# A nanobody against Immunity protein 51

The target is bacterial Immunity protein 51: MDYKNINKRIAPFTLLVFDEDPQKVRGSLIYYPDGEYRQEVFDTREDEGVEGNGYDWASLALVFLEEKMPELSDAIDFDPEGSMFCAYSSNVDALARFALGLKEFCDDIDTMKDLFSRAELD

The starting nanobody, numbered sequentially along its chain: EVQLVESGGGLVQAGGSLRLSCAASGFRFRLLSMGWYRQAPGKQRVVVASIRILHRAYYSNSVKGRFTISRDNAKNTVYLQMNSLKPEDTAVYYCAKESADGILNEVDDFDYWGQGTQVTVSS

Computed backbone of the complex, before any changes:
Amino acid sequence: MDYKNINKRIAPFTLLVFDEDPQKVRGSLIYYPDGEYRQEVFDTREDEGVEGNGYDWASLALVFLEEKMPELSDAIDFDPEGSMFCAYSSNVDALARFALGLKEFCDDIDTMKDLFSRAELD
Amino acid sequence: EVQLVESGGGLVQAGGSLRLSCAASGFRFRLLSMGWYRQAPGKQRVVVASIRILHRAYYSNSVKGRFTISRDNAKNTVYLQMNSLKPEDTAVYYCAKESADGILNEVDDFDYWGQGTQVTVSS
Repeated sequence: MDYKNINKRIAPFTLLVFDEDPQKVRGSLIYYPDGEYRQEVFDTREDEGVEGNGYDWASLALVFLEEKMPELSDAIDFDPEGSMFCAYSSNVDALARFALGLKEFCDDIDTMKDLFSRAELD
Repeated sequence: EVQLVESGGGLVQAGGSLRLSCAASGFRFRLLSMGWYRQAPGKQRVVVASIRILHRAYYSNSVKGRFTISRDNAKNTVYLQMNSLKPEDTAVYYCAKESADGILNEVDDFDYWGQGTQVTVSS
């Protein structure tokens, strides 16, 4: 798997792969919200307290996982913080496919707004 | 300040039931994987059950079919319903947040563990 190539395609997200022990390979997909990238999506629910932080990105990513990539649901978990979106998996190929799908989804702002309208907020 | 407070433990006869609660505060709860762990005297703390996103649950083989993990996100609370209890279930039970590092089997002095709740099952 050429994760360096994948990382060029998924900006502003970053895929981190931990493969020092080939029996314990794992990965994390991270993003530090900057208040600019796709902020207009989160602003659609500003009156509900949505700020576009790491928790809000995880809420959006969950509805994307459920509706658009449900076959990955058993492989993907989230560990967000206020300053950082994080998804993780021991199945790095699944995480890479999730990252590519999520990036493509985020290139379509109208679809992002539609799915986010159905997101359960934290 | 992050806090996890376990409750619901006690002394119970073999075959009995207990329901443990873990109240969480200081972090957003719904999107995180939470777990129940236990530590018997002289043993390492081990996973008992976890509840992940989309209500997916995992159970250790020793409790599968007897214990049920659940969550109430509106109350920031994780539960462990413990049925058909055995003396081997005697331990201090802890709840904890799982992390992306996935260190499930390490014995550690974690700041994010609560005080735990004692479960004692008599024969």

All structures and outcomes here are computed predictions, not measurements.

## CDR1 and its neighbouring loops

Problem 1. The binder changes L to Y at position 32 in CDR1 and S to T at position 99 in CDR3. L32 rests on target D79 and P80, while S99 grazes target D79 and Y88. Is this a gain, a loss or neutral for predicted binding?

Solution. A gain, and this design becomes the incumbent, the best so far. Y32 keeps the packing and hydrogen-bonds to the backbone of target P80, which a leucine side chain cannot do. T99 remains peripheral. The new bond plausibly helps, but this step does not separate the replacements.

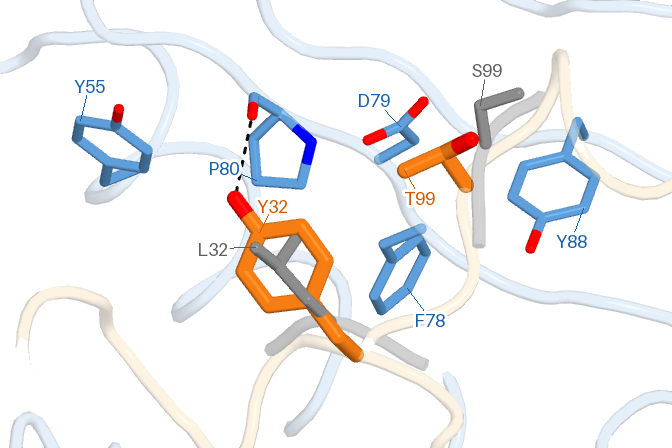
L to Y at position 32 and S to T at position 99, with old side chains gray, new ones orange and target residues, including D79, P80 and Y88, blue. The close-ups each come from a single predicted structure, whose polar contacts are dashed; some don't hold up in repeat predictions, and the text doesn't count them.

Problem 2. Binder R28 lies against target Y55 and forms a salt bridge with target D56. How does R to I at position 28 affect the modelled bound state?

Solution. It is destabilised, so the incumbent stays. I28 still reaches target Y55 but loses the salt bridge, suggesting that positive charge matters beside this acidic patch.

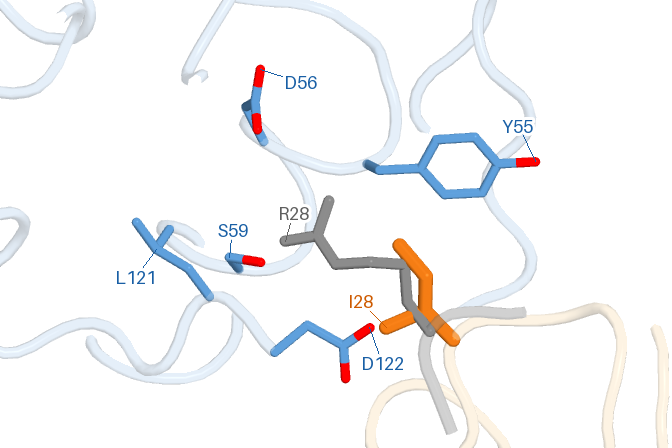
R to I at position 28, near target Y55, D56 and D122.

Problem 3. This step combines I to V at position 53, R to G at position 56 and E to R at position 98. Binder I53 contacts target L62 and F78, R56 pairs with target D74, and E98 skims target Y88. Is affinity predicted to rise or fall?

Solution. It is predicted to rise, and all three are kept. V53 retains both hydrophobic contacts, G56 gives up the salt bridge, and R98 forms one with target D77. Reversing the charge near an acidic surface may help, though no replacement is tested alone.

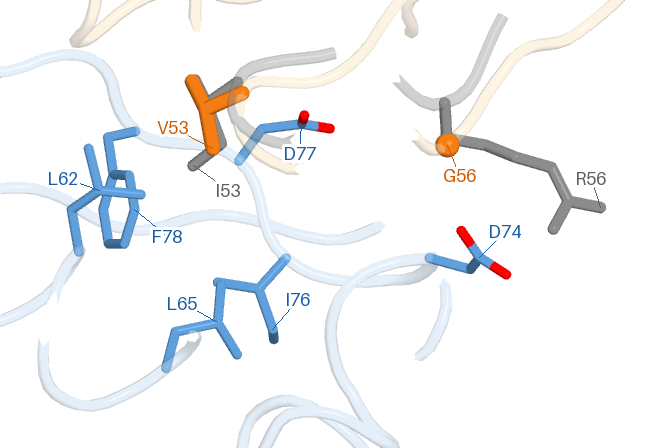
I to V at position 53 and R to G at position 56, near target L62, D74 and F78.

Problem 4. Binder S33 hydrogen-bonds to target D77. Would S to G at position 33 make predicted binding worse or better?

Solution. Better, and G33 joins the incumbent. It only brushes target D77 and F78, but the backbone of binder V53 now hydrogen-bonds to target D77. Removing the side chain probably lets that aspartate settle against CDR2.

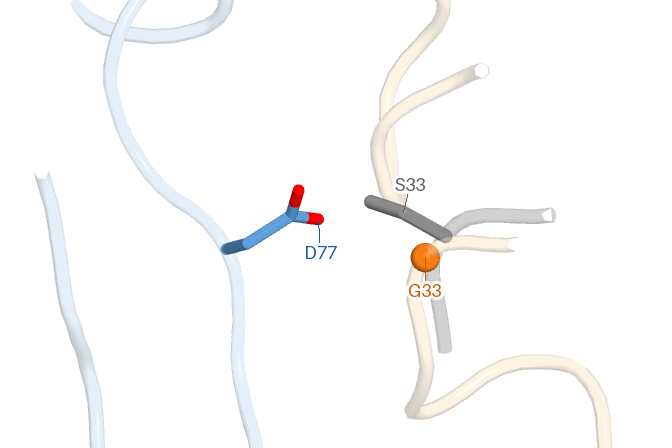
S to G at position 33, beside target D77.

Problem 5. Binder L31 nestles against target Y55, A58 and P80. Does L to H at position 31 improve predicted binding, or is it a liability?

Solution. It is a severe liability and is discarded. The variant cannot be placed reliably on the target, so its contacts are unknown. A polar ring presumably suits this largely nonpolar patch poorly.

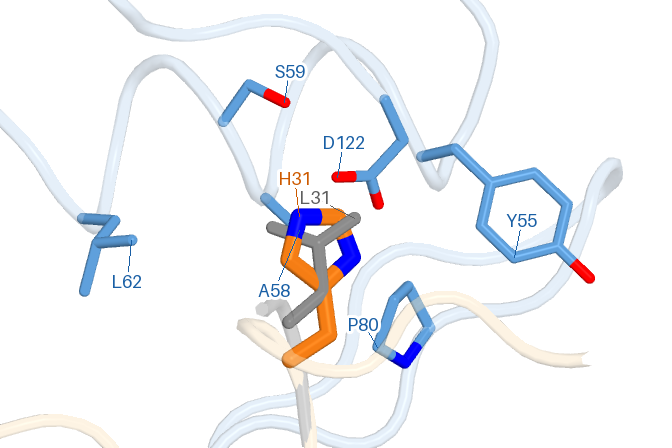
L to H at position 31, near target Y55, A58 and P80.

Problem 6. The replacements are F to M at position 29, L to I at position 31 and E to Q at position 106. Binder F29 has no lasting target contact, L31 meets target Y55, A58 and P80, and E106 grazes target K24. Is predicted binding a gain, a loss or neutral?

Solution. A large loss, and the incumbent stands. I31 keeps the same partners, while M29 and Q106 have no steady ones. Binder R30 loses its salt bridge to target D122, although binder K97 gains one to target D79. Isoleucine's branching or methionine's effect on loop packing could shift CDR1, but the cause is not isolated.

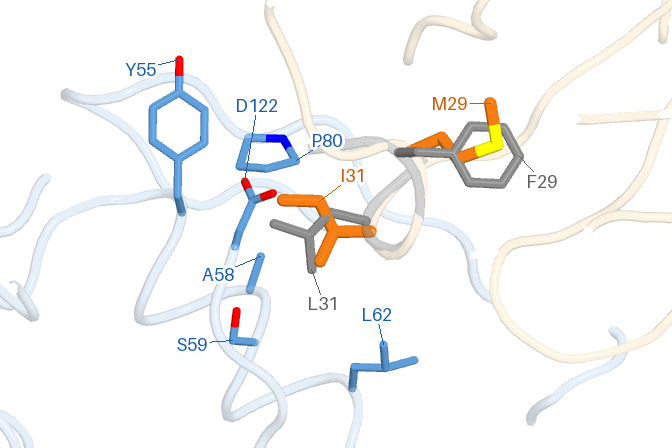
L to I at position 31 and F to M at position 29, with target Y55, A58, P80 and D122.

Problem 7. Binder G33 lightly touches target D77 and F78. What does G to L at position 33 do to the modelled bound state?

Solution. It is destabilised, so glycine stays. L33 presses on target D77, but binder V53 loses its backbone bond to that residue, and binder L31 and R52 lose some packing. Since serine and leucine both trail glycine, this spot seems to need empty space.

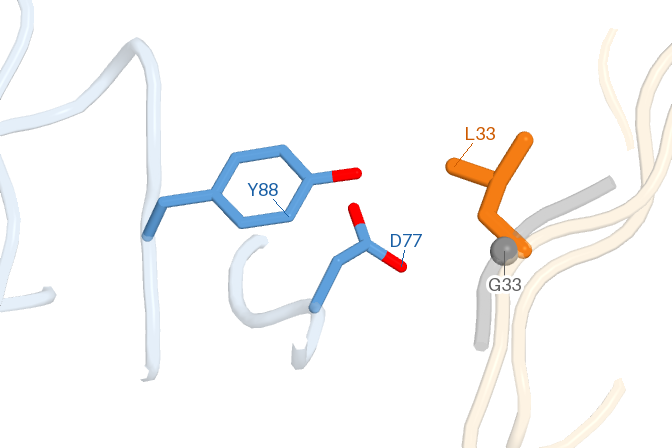
G to L at position 33, near target D77 and Y88.

## CDR2 and the charged contacts

Problem 8. Binder A57 has no persistent target contact, and E106 skims target K24. With A to T at position 57 and E to G at position 106, is the variant expected to gain or lose affinity?

Solution. Neither: predicted binding is about the same, and the incumbent is retained. Neither new residue engages the target steadily, so these positions probably contribute little in this design.

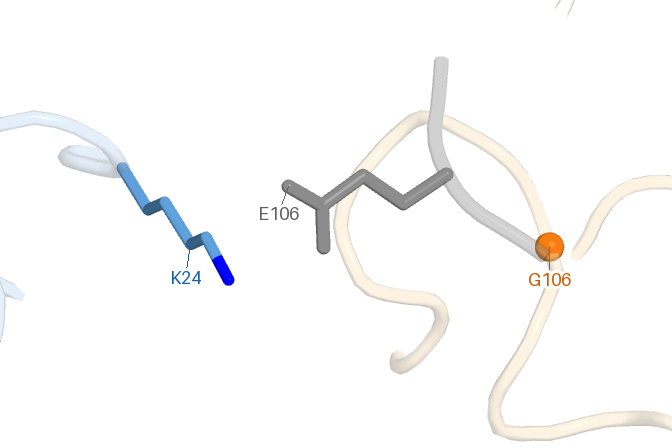
E to G at position 106, near target K24.

Problem 9. Binder L54 sits against the target's helical residues L62, L65, E66 and S73. Would L to H at position 54 make predicted binding worse or better?

Solution. Far worse, so leucine stays. No dependable bound arrangement emerges. Histidine is probably too polar, or too differently shaped, to lie against the target's leucines.

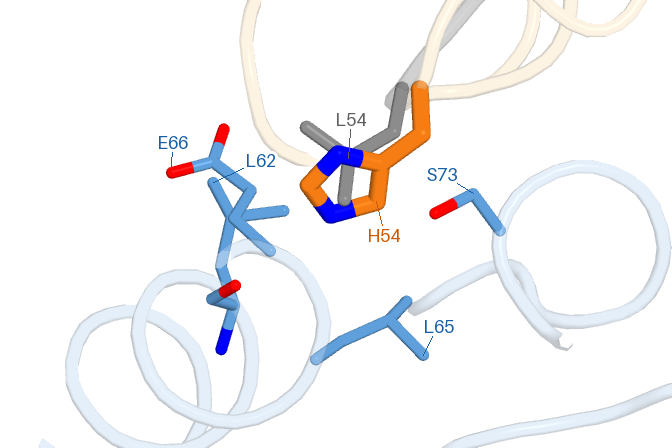
L to H at position 54, near target L62, L65, E66 and S73.

Problem 10. This step makes V to P at position 53, R to V at position 98 and A to P at position 100. Binder V53 touches target L62 and F78, and its backbone bonds to target D77, which also pairs with binder R98. Binder A100 contacts target D79 and Y88, with a backbone bond to the former. Is the combination a predicted improvement or a liability?

Solution. A liability, and it is dropped. P53 and V98 make only faint contact, while P100 keeps its packing. The salt bridge and both backbone bonds disappear. Proline lacks an amide hydrogen to donate, which likely explains the lost hydrogen bonds, but each replacement's share is unknown.

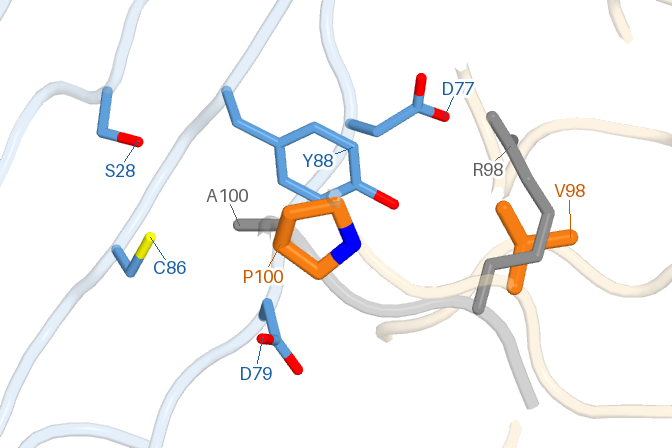
A to P at position 100 and R to V at position 98, near target D77, D79 and Y88.

Problem 11. Binder R30 forms salt bridges with target E120 and D122, as binder R98 does with target D77. Are R to N at position 30 and R to Q at position 98 together a gain, a loss or neutral for predicted binding?

Solution. A large loss, and both arginines stay. The prediction yields no trustworthy complex. Neutral amides cannot form salt bridges, so lost charge pairing at either position, or both, is the likely cause.

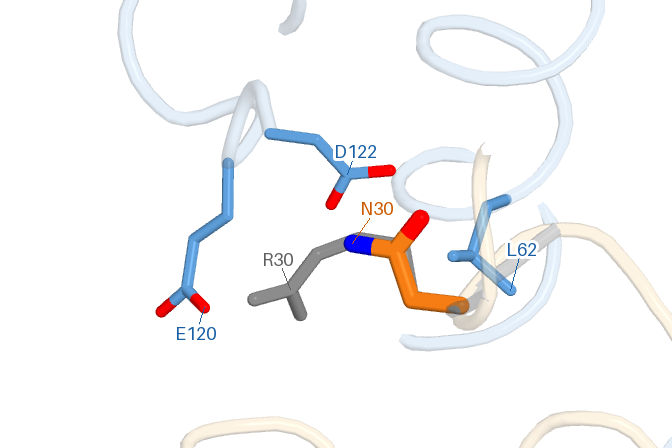
R to N at position 30, laid onto the earlier design's pose near target L62, E120 and D122.

Problem 12. Binder L54 contacts target L62, L65, E66 and S73. How would you characterise the impact of L to I at position 54 on the modelled bound state?

Solution. It is strongly destabilised, leaving the incumbent unchanged. I54 touches the same residues, and binder I103 even gains contacts with target R26, Y88 and S90, so the contacts do not explain the result. Alongside histidine's outcome, it suggests that leucine's exact shape matters.

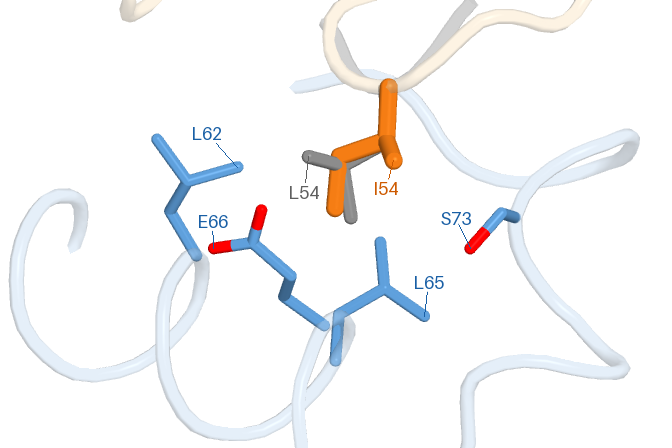
L to I at position 54, against target L62, L65, E66 and S73.

## CDR3 and the surface around target D79

Problem 13. Binder L104 grazes target S90. With L to Y at position 104, is the variant expected to gain or lose affinity?

Solution. It gains predicted affinity and becomes the incumbent. Y104 lies against target K24 and V25 and hydrogen-bonds to the latter's backbone. Binder D101 now pairs with target R26, and binder I103 meets target R26 and Y88. Tyrosine's reach and hydroxyl probably anchor CDR3 to this target loop.

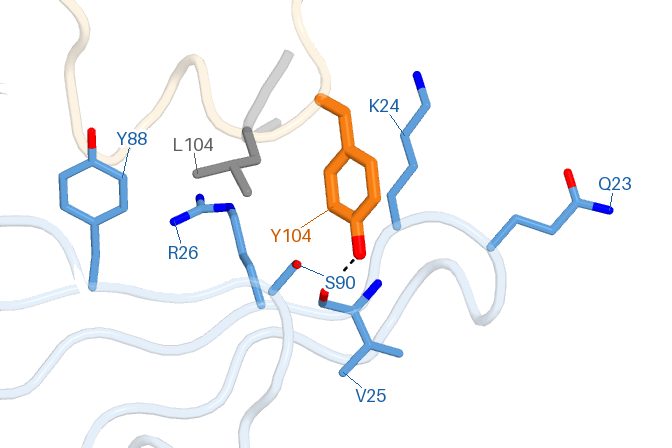
L to Y at position 104, near target K24, V25, R26 and S90.

Problem 14. Binder Y32 rests on target D79 and P80 and bonds to the latter's backbone. Does Y to W at position 32 improve predicted binding, or is it a liability?

Solution. It is a major liability, so tyrosine stays. W32 keeps the packing without the hydrogen bond, and binder A100 loses its bond to target D79 and its contact with target Y88. The salt bridge from binder R28 to target D122 also goes. The bulkier ring probably disturbs its neighbours and, like leucine, offers no hydroxyl.

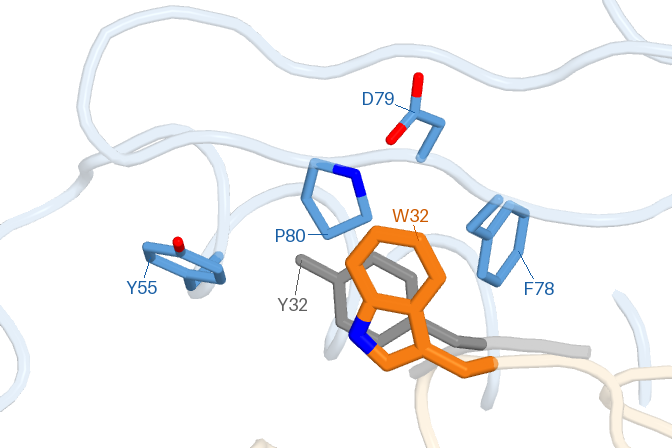
Y to W at position 32, near target Y55, D79 and P80.

Problem 15. Binder T99 only brushes target D79 and Y88. Is T to S at position 99 a gain, a loss or neutral for predicted binding?

Solution. A large loss, and threonine is kept. S99 gains a backbone hydrogen bond with target Y88, yet binder R28 loses its hold on target D122. The local contacts do not explain the drop, though threonine's methyl group may support the loop's shape.

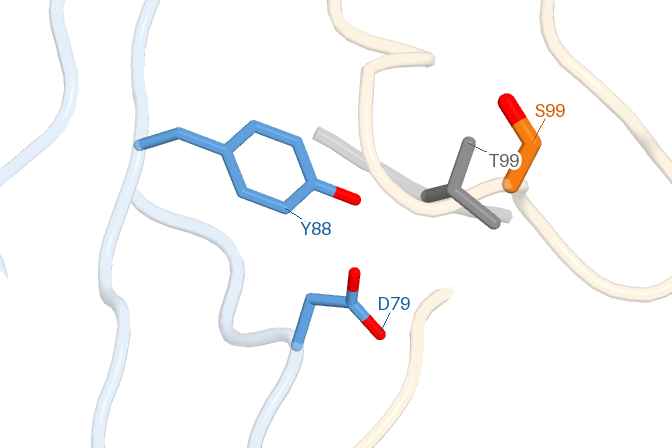
T to S at position 99, near target D79 and Y88.

## The whole interface

The best design overall is: EVQLVESGGGLVQAGGSLRLSCAASGFRFRLYGMGWYRQAPGKQRVVVASIRVLHGAYYSNSVKGRFTISRDNAKNTVYLQMNSLKPEDTAVYYCAKRTADGIYNEVDDFDYWGQGTQVTVSS

It carries Y32, G33, V53, G56, R98, T99 and Y104 from steps 1, 3, 4 and 13. It is predicted to bind far better than the start, with a confidently modelled interface.

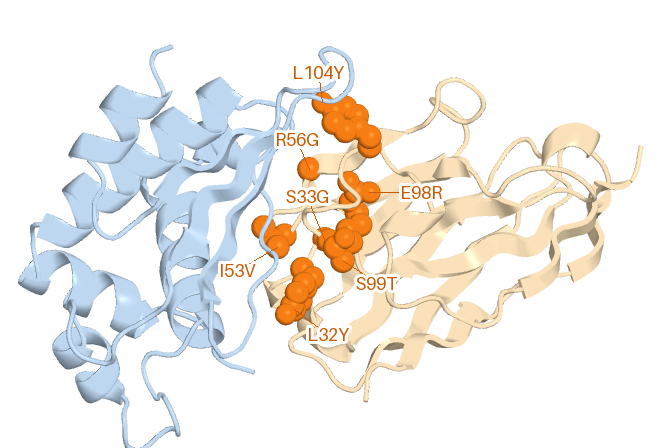
The final complex, with the target pale blue, the binder pale orange and side chains that differ from the start as orange spheres.

The predictions favor arginines facing the target's acidic residues: binder R28 and R30 at target D122, R30 also at target E120, and binder R52 at target D77. Arginine at position 98 is less certain, since it never changes alone and is not among the final design's main contacts. The nonpolar patches favor leucine at binder positions 31 and 54, with V53 against target L62 and F78.

Tyrosine suits binder positions 32 and 104, where it both packs and bonds to the target's backbone. Binder D101, I103 and E106 complete the CDR3 contact around target K24, R26 and Y88. Glycine is preferred at position 33 and threonine at 99, although both have little direct contact.

The predictions disfavor histidine at 31 or 54, isoleucine at 28 or 54, and tryptophan at 32. On the weaker evidence of combined replacements, they also argue against removing the charge at 30 and against proline at 53 or 100, where the binder's backbone bonds to target D77 and D79.